# Fitting a minibinder to a winged helix-turn-helix regulator

How can a small protein grip a surface that mixes oily patches with polar groups? Covering nonpolar atoms is favorable, but a polar group that loses its water needs a new hydrogen-bond partner. That is the problem posed by this site on a winged helix-turn-helix transcriptional regulator from Polaromonas sp.

Target sequence: MKESVHIPHVEKVNTRYLETLVGYNARRTALVIIDEFMQRMAVYGLRTVDFSVLSLITHNPGITSKQLCNALGIQAPNMVSMINTLVKRKLITRHPHPTDGRAMGLHLTSTGADMMHQAEKTAAELEIDKTSKLSKEERKTLLQLLKKIYK

Starting binder, 72 residues long: GENMTIEEILDRIYALNYRRNQLYRRFGMTPDDPEVQAIEAEIERLYDRHDAIFNSPEYIAKRAARGDDYPF

The two are predicted to dock like this:
Amino acid sequence: MKESVHIPHVEKVNTRYLETLVGYNARRTALVIIDEFMQRMAVYGLRTVDFSVLSLITHNPGITSKQLCNALGIQAPNMVSMINTLVKRKLITRHPHPTDGRAMGLHLTSTGADMMHQAEKTAAELEIDKTSKLSKEERKTLLQLLKKIYK
Amino acid sequence: GENMTIEEILDRIYALNYRRNQLYRRFGMTPDDPEVQAIEAEIERLYDRHDAIFNSPEYIAKRAARGDDYPF
Repeated sequence: MKESVHIPHVEKVNTRYLETLVGYNARRTALVIIDEFMQRMAVYGLRTVDFSVLSLITHNPGITSKQLCNALGIQAPNMVSMINTLVKRKLITRHPHPTDGRAMGLHLTSTGADMMHQAEKTAAELEIDKTSKLSKEERKTLLQLLKKIYK
Repeated sequence: GENMTIEEILDRIYALNYRRNQLYRRFGMTPDDPEVQAIEAEIERLYDRHDAIFNSPEYIAKRAARGDDYPF
């Protein structure tokens, strides 16, 4: 093996090998979408994870903290702190479960429901904007393939 | 114990929620009853204690070591 002189810089970085890796491309795609998502959700005072929690409550009235932890892969103390913040903002409430006296379900307030109506509309518009180079069928296929990897 | 862990705090809140729901269902109490109000106040104090521990320097370091980053 010949010893070579190390050049201190590169004029043009070659990323072709990394671009053959699903994980690299998925991460690059997520960063593009997440950056825009964060900006648009800031109007509502929501972090991206706050949106996920509120969206699950929107579509699963009565969902418990434990169910949220399992669905999102979030540890219980982190979830409790997030829920406490959302309750303090009067976006959600805790209610007794209608048939299990030990269970407490989470529900949106009217303020939370109005906010989430707008926020989910914003998310749908963002999704279309950031995937505009894809046809409807290409986007459907991409979602399907991604779920096949992580589900 | 004089120093509750986060887990112990959450267990206590669960028990108090159960008790309050029992007072409603079995004893016909309402949010205006003093026993219900006392339970609600204790639950509120326990949530505040949870967040005080959760945001303490020690617990923040524990969270950072675990890499608790939930982008969605």

All structures and outcomes here are computed from predicted models of the interface, and none is measured. Each design is made from, and compared with, the current lead, initially the starting binder. Residues belong to the binder unless identified as the target's.

## Design 1

What does threonine in place of Asp51 do? It gives a poorer predicted binder.

Asp51, in the second helix, hydrogen bonds to target Asn84. Threonine is uncharged and branches close to the backbone, so it may miss that partner. The variant has no reliable pose in which to check, and the lead stays.

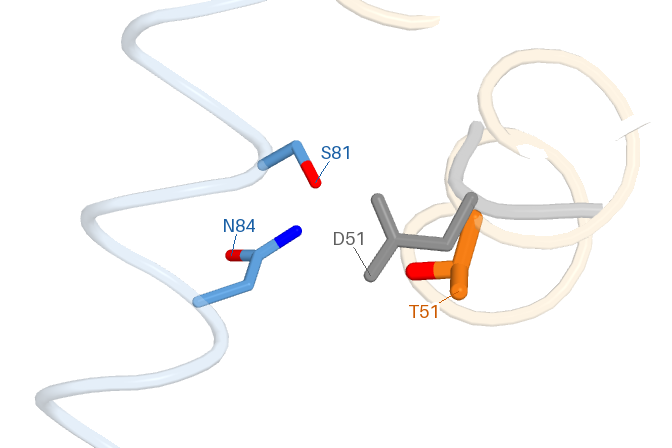
Threonine in place of Asp51 near target Ser81 and Asn84, overlaid on the lead's pose, with the old side chain gray, the new orange and target residues blue. Each close-up shows one of several predicted models, with close polar atoms joined by dashes; the text counts only contacts that most of the models share.

## Design 2

What about arginine in place of Tyr14, phenylalanine in place of Tyr18 and isoleucine in place of Tyr47? The modelled interaction gets weaker.

In the lead, both first-helix tyrosines rest against target Arg102. Tyr47, in the second helix, covers target Val80, Asn84 and Arg94, hydrogen bonding to the last. Isoleucine cannot make that bond, and Arg14 could repel target Arg102, but the new placement is uncertain.

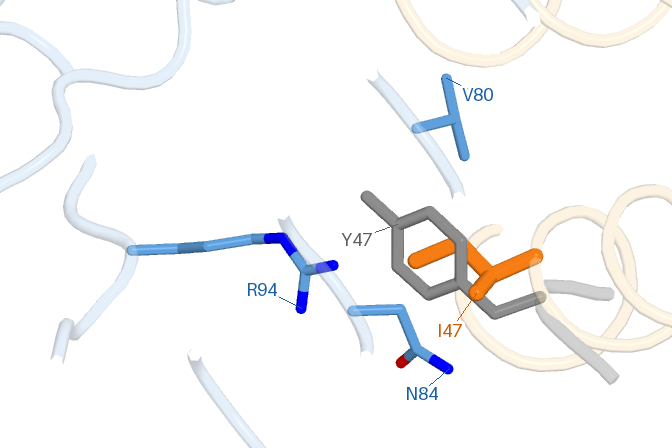
Isoleucine in place of Tyr47, with target Val80, Asn84 and Arg94.

## Design 3

How does leucine in place of Asp51 fare? Predicted binding weakens.

Leucine resembles aspartate in shape but offers target Asn84 no hydrogen bond. No dependable pose emerges, though this result and threonine's together suggest that the carboxylate matters.

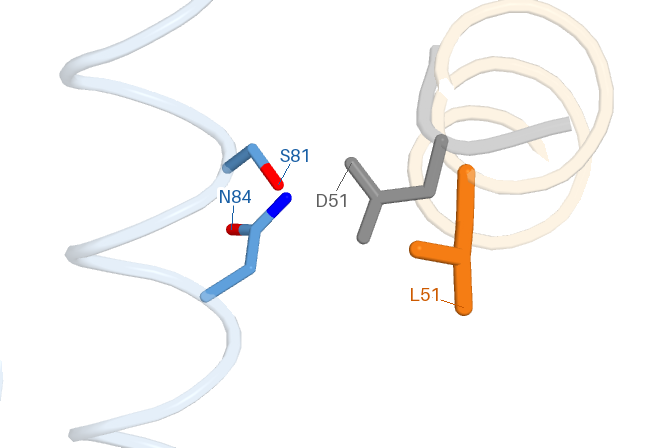
Leucine in place of Asp51, overlaid near target Ser81 and Asn84.

## Design 4

Suppose leucine in place of Asp51 comes with phenylalanine in place of Tyr59 and proline in place of Tyr70? This is a poorer predicted binder than the lead.

Tyr59, in the third helix, only grazes target Pro77, whereas Tyr70, in the tail, lies against target Val49, Ile74 and Asn78. Proline removes that broad ring and constrains the backbone. The pose is unresolved, and Leu51 alone is already unfavorable.

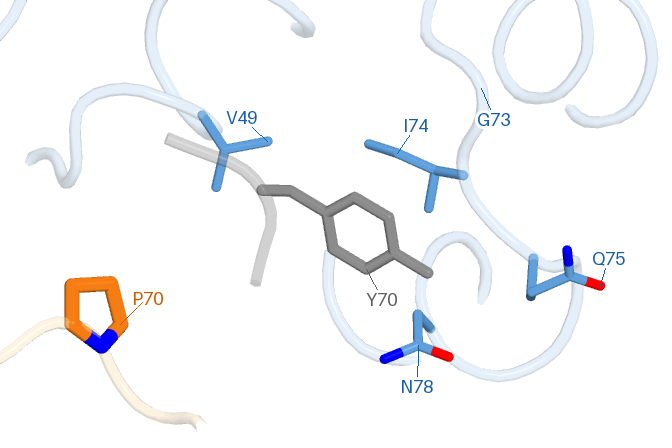
Proline in place of Tyr70, overlaid near target Val49, Ile74 and Asn78.

## Design 5

What follows from histidine in place of Tyr47, glutamine in place of Asp68 and histidine in place of Pro71? The modelled interaction weakens.

Histidine is shorter than tyrosine and may fall short of target Arg94. In the lead's tail, Asp68 brushes target Asn78, and Pro71's backbone bonds to target Thr48. Without a trustworthy new pose, the cause remains open.

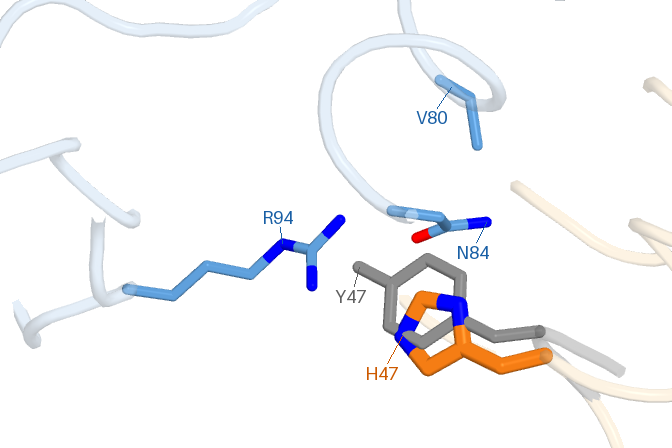
Histidine in place of Tyr47, overlaid near target Val80, Asn84 and Arg94.

## Design 6

How about tryptophan in place of Tyr18, tyrosine in place of Asn21 and tyrosine in place of Asp51? The result is a poorer predicted binder.

Tyr18 and Asn21 meet the target's loop at Gly101, whose backbone hydrogen bonds with Asn21. Larger rings might crowd this loop, and Asp51's carboxylate is gone too. The variant cannot be placed with confidence.

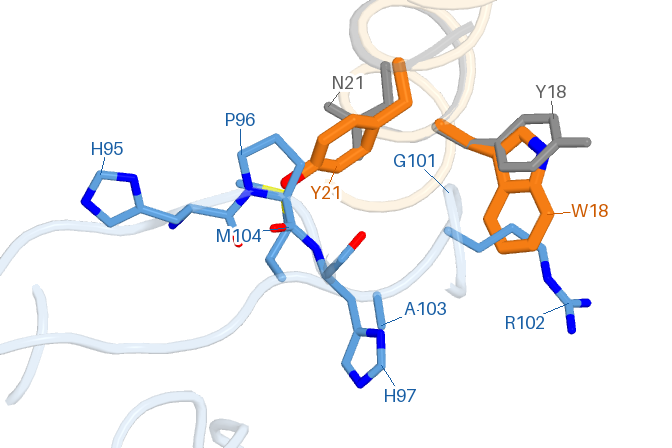
Tryptophan in place of Tyr18 and tyrosine in place of Asn21, overlaid near target Pro96, Gly101 and Arg102.

## Design 7

What happens with arginine in place of Ile6, lysine in place of His50 and leucine in place of Phe72? Binding is predicted to weaken.

Ile6 and His50 both touch target Pro77, while the terminal Phe72 nestles against target Ile34, Phe37 and Thr48. Charges may suit the proline poorly, and leucine offers less surface than phenylalanine. No firm pose confirms either idea.

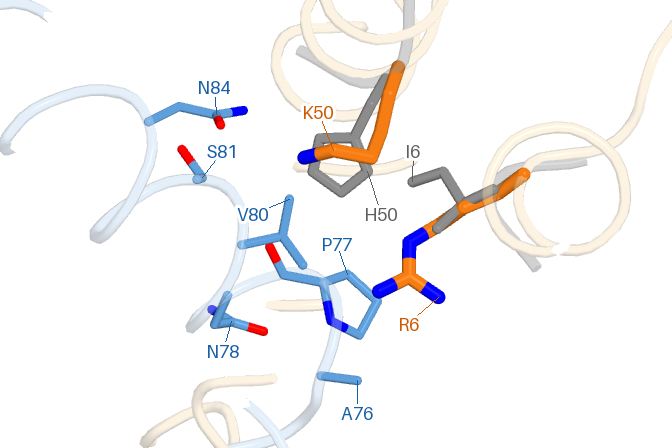
Arginine in place of Ile6 and lysine in place of His50, overlaid near target Pro77, Val80 and Ser81.

## Design 8

Where do glutamine in place of Leu10, threonine in place of Asp51 and glutamate in place of Arg66 take us? To a weaker modelled interaction.

Leu10 makes an oily contact with target Val80, for which polar glutamine seems ill suited. Arg66 has no lasting contact. The new pose is uncertain, and Thr51 could account for the decline by itself.

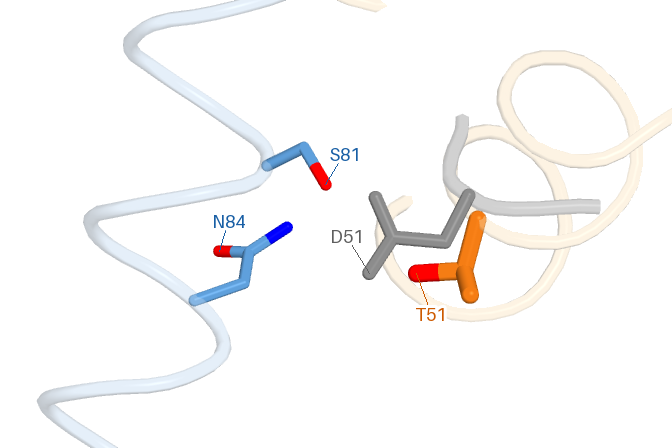
Threonine in place of Asp51, overlaid near target Ser81 and Asn84.

## Design 9

What of leucine in place of Tyr18, leucine in place of Phe54 and aspartate in place of Pro71? They make a poorer predicted binder.

The change at Tyr18 takes a flat ring away from target Gly101 and Arg102. Phe54, in the second helix, covers target Pro77, Asn78 and Ser81, and losing Pro71 may loosen the tail. With no convincing pose, these effects cannot be separated.

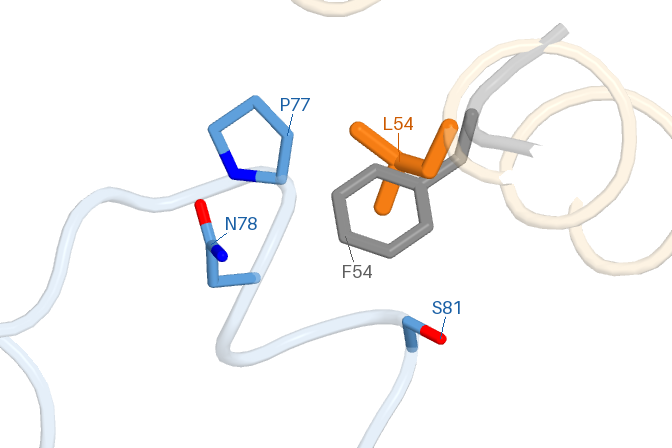
Leucine in place of Phe54, overlaid near target Pro77, Asn78 and Ser81.

## Design 10

Does aspartate in place of Gly1 matter? The modelled interaction is essentially unchanged.

Neither residue keeps contact with the target, so the added charge presumably faces water. The starting binder remains the current lead.

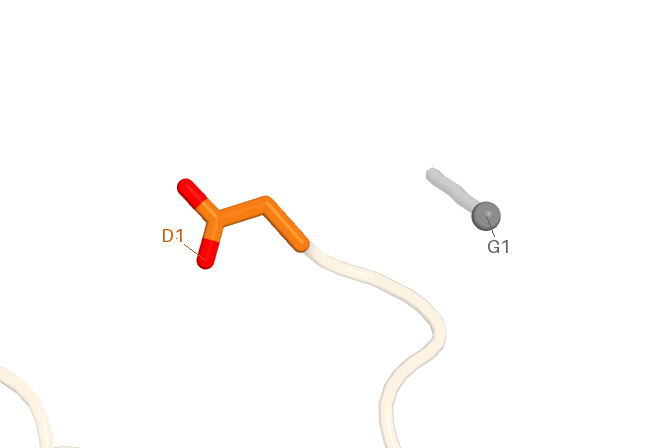
Aspartate in place of Gly1, with the old binder overlaid on the new pose and no target residue close enough to draw.

## Design 11

What comes of tryptophan in place of Arg20, arginine in place of Phe54 and tyrosine in place of Asp68? Predicted binding gets weaker.

Arg20, in the first helix, leans on target Met104. Tryptophan may fit there awkwardly, while Arg54 would bring charge toward target Pro77. Both are guesses, since the variant finds no reliable placement.

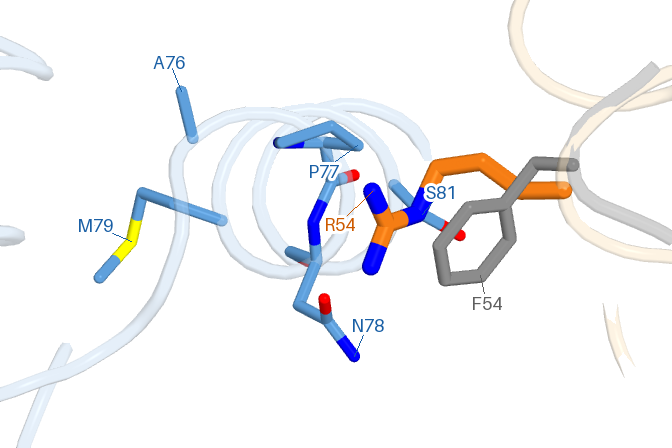
Arginine in place of Phe54, overlaid near target Pro77, Asn78 and Ser81.

## Design 12

And asparagine in place of His50, valine in place of Phe54 and tyrosine in place of Asp69? This is a better predicted binder, and it becomes the current lead.

His50 lay against target Pro77, Val80 and Ser81. Asn50 instead concentrates on that proline, touching it and hydrogen bonding to its backbone. Val54 keeps only Phe54's contact with the same proline, and position 69 has no steady partner before or after.

Elsewhere, Leu10 reaches target Ala76 and Pro77, and Glu44 forms a salt bridge with target Lys88. Smaller side chains may let the helices settle closer, though no change is tested alone.

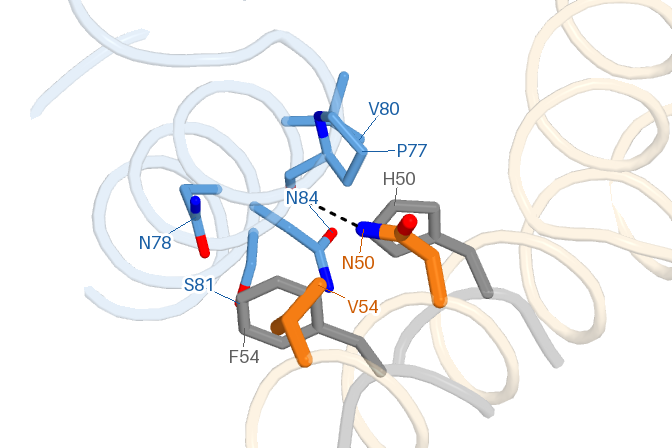
Asparagine in place of His50 and valine in place of Phe54, with target Pro77, Asn78, Val80 and Ser81.

## Design 13

What does glutamate in place of Asp68 do? The modelled interaction gets stronger, and the change is carried forward.

Asp68 only skims target Gln75 in the lead. Glutamate, with the same charge and a longer reach, also brushes target Asn78, while Asn50 loses its packing against target Pro77. Reach may help, but such light contacts hardly explain the gain.

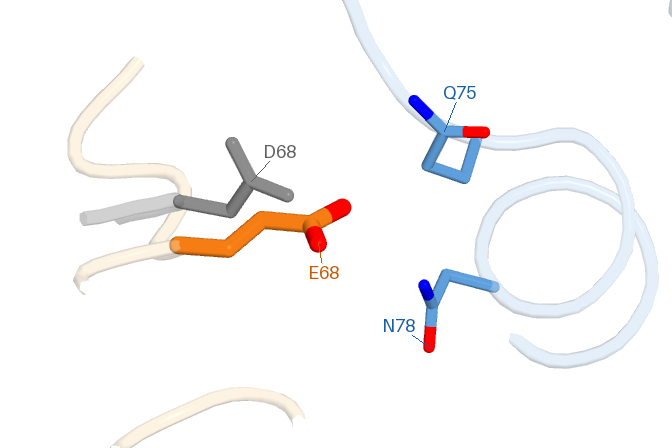
Glutamate in place of Asp68, with target Gln75 and Asn78.

## Design 14

Now consider proline in place of Phe27, alanine in place of Tyr70 and alanine in place of Pro71: what happens? The design is a poorer predicted binder, so the lead stays.

Tyr70 packs against target Val49, Ile74 and Asn78, hydrogen bonding to that asparagine and the backbone of target Gln75. Ala70 keeps none of this, and Tyr59 and Arg63 also lose their bonds to target Asn78.

Ala71 trades the bond with target Thr48 for a backbone bond with target Val49 and touches target Leu72. Position 27 stays off the interface, although proline could disturb the first helix. The missing tyrosine is a plausible, unproven cause.

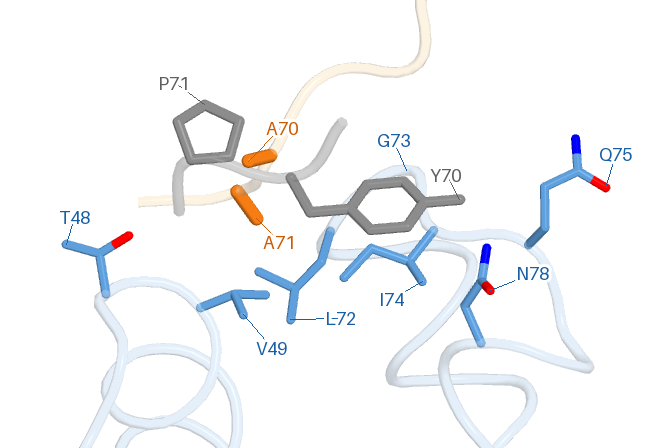
Alanine in place of Tyr70 and of Pro71, with target Thr48, Val49, Leu72, Ile74, Gln75 and Asn78.

## Design 15

How do tyrosine in place of Glu44, glutamate in place of Asp51 and alanine in place of Arg63 fare? The modelled interaction gets weaker.

Asp51 in the lead bonds to target Ser81 and Asn84. The longer Glu51 keeps the asparagine and pairs with target Lys88, but lets go of the serine. Position 44 swaps a faint contact with that lysine for one with target Arg94, and Ala63 gives up arginine's bond to target Asn78. Length as well as charge may matter at position 51.

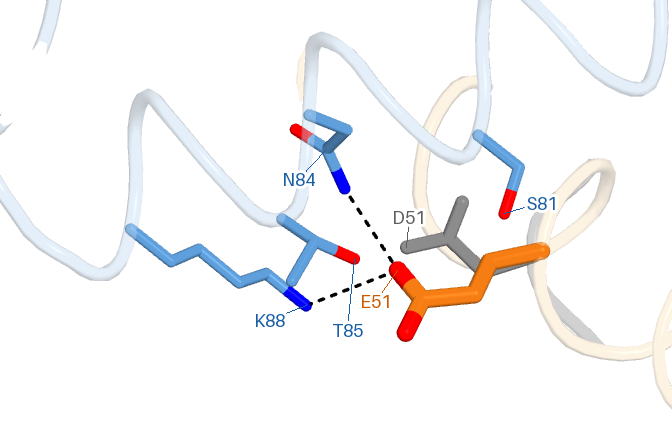
Glutamate in place of Asp51, with target Ser81, Asn84 and Lys88.

## Design 16

What about asparagine in place of Arg25, aspartate in place of Tyr47 and tyrosine in place of Asn50? Together they give a far poorer predicted binder, with no dependable pose.

Arg25 only brushes the target's loop around Pro98. Aspartate lacks Tyr47's ring for covering target Val80, and Tyr50 puts bulk where asparagine bonds to target Pro77. Disrupting these neighboring anchors together may explain the large drop.

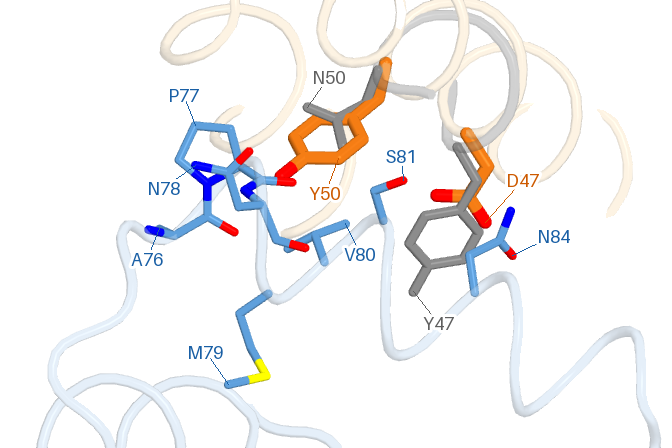
Aspartate in place of Tyr47 and tyrosine in place of Asn50, overlaid near target Pro77, Val80, Ser81 and Asn84.

## Design 17

What results from threonine in place of Ser56, alanine in place of Arg63 and alanine in place of Pro71? The modelled interaction gets stronger, making this the current lead.

Pro71's backbone bond to target Thr48 gives way to one between Ala71 and target Ser52, and the alanine packs against target Leu72 and Ile74. Tyr70 leaves target Val49 and Ile74. Ala63 merely grazes target Asn78, while Tyr59 shifts its bond to that residue's backbone and settles against it and target Pro77. Position 56 makes no steady contact either way.

Removing proline may free the tail to repack. However, each alanine also appears in a poorer predicted binder, so the credit belongs to the combination.

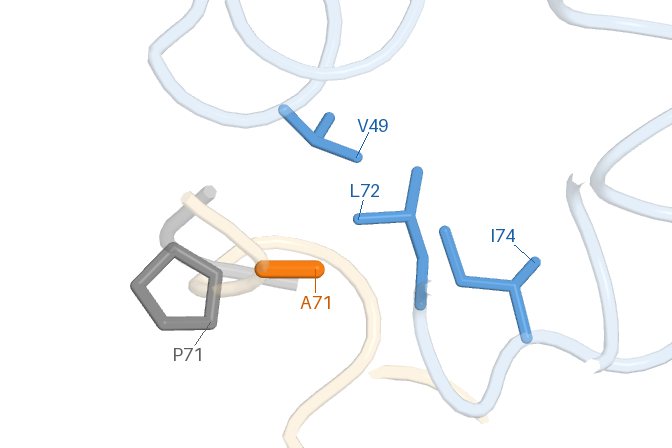
Alanine in place of Pro71, with the old binder overlaid on the new pose near target Val49, Leu72 and Ile74.

## What this target wants

Design 17 is the best overall, a far better predicted binder than the start, with a confidently modelled interface. It carries Asn50, Val54, Thr56, Ala63, Glu68, Tyr69 and Ala71.

Final sequence: GENMTIEEILDRIYALNYRRNQLYRRFGMTPDDPEVQAIEAEIERLYDRNDAIVNTPEYIAKAAARGEYYAF

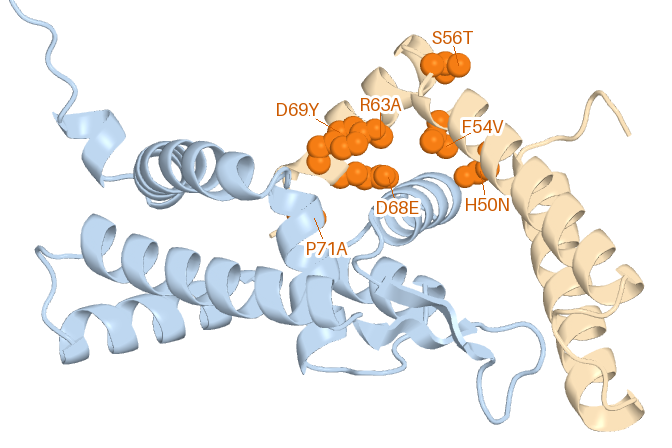
The final complex, target pale blue and binder pale orange, with side chains that differ from the start as orange spheres.

The predictions favor nonpolar Ile6, Leu10 and Val54 around target Pro77, with a compact hydrogen bonder, Asn50, at its backbone. Tyr47 supplies both a ring for target Val80 and a bond to target Arg94. Asp51 provides a short carboxylate for target Ser81 and Asn84, and the acidic Glu44 and Asp48 pair with target Lys88. Along the first helix, Tyr14, Tyr18 and Asn21 hold the loop containing target Gly101 and Arg102.

Toward the tail, the favored design uses Tyr59 and Glu68 to hydrogen bond with target Asn78, Tyr69 to cover target Met82, and a small Ala71 beside target Leu72 and Ile74. The aromatic Tyr70 and Phe72 meet target Ile34.

The clearest thing to avoid is losing the carboxylate at position 51. Evidence from combined changes also argues, less firmly, against removing the tyrosines at 47 and 70 or placing bulky or positively charged newcomers beside target Pro77.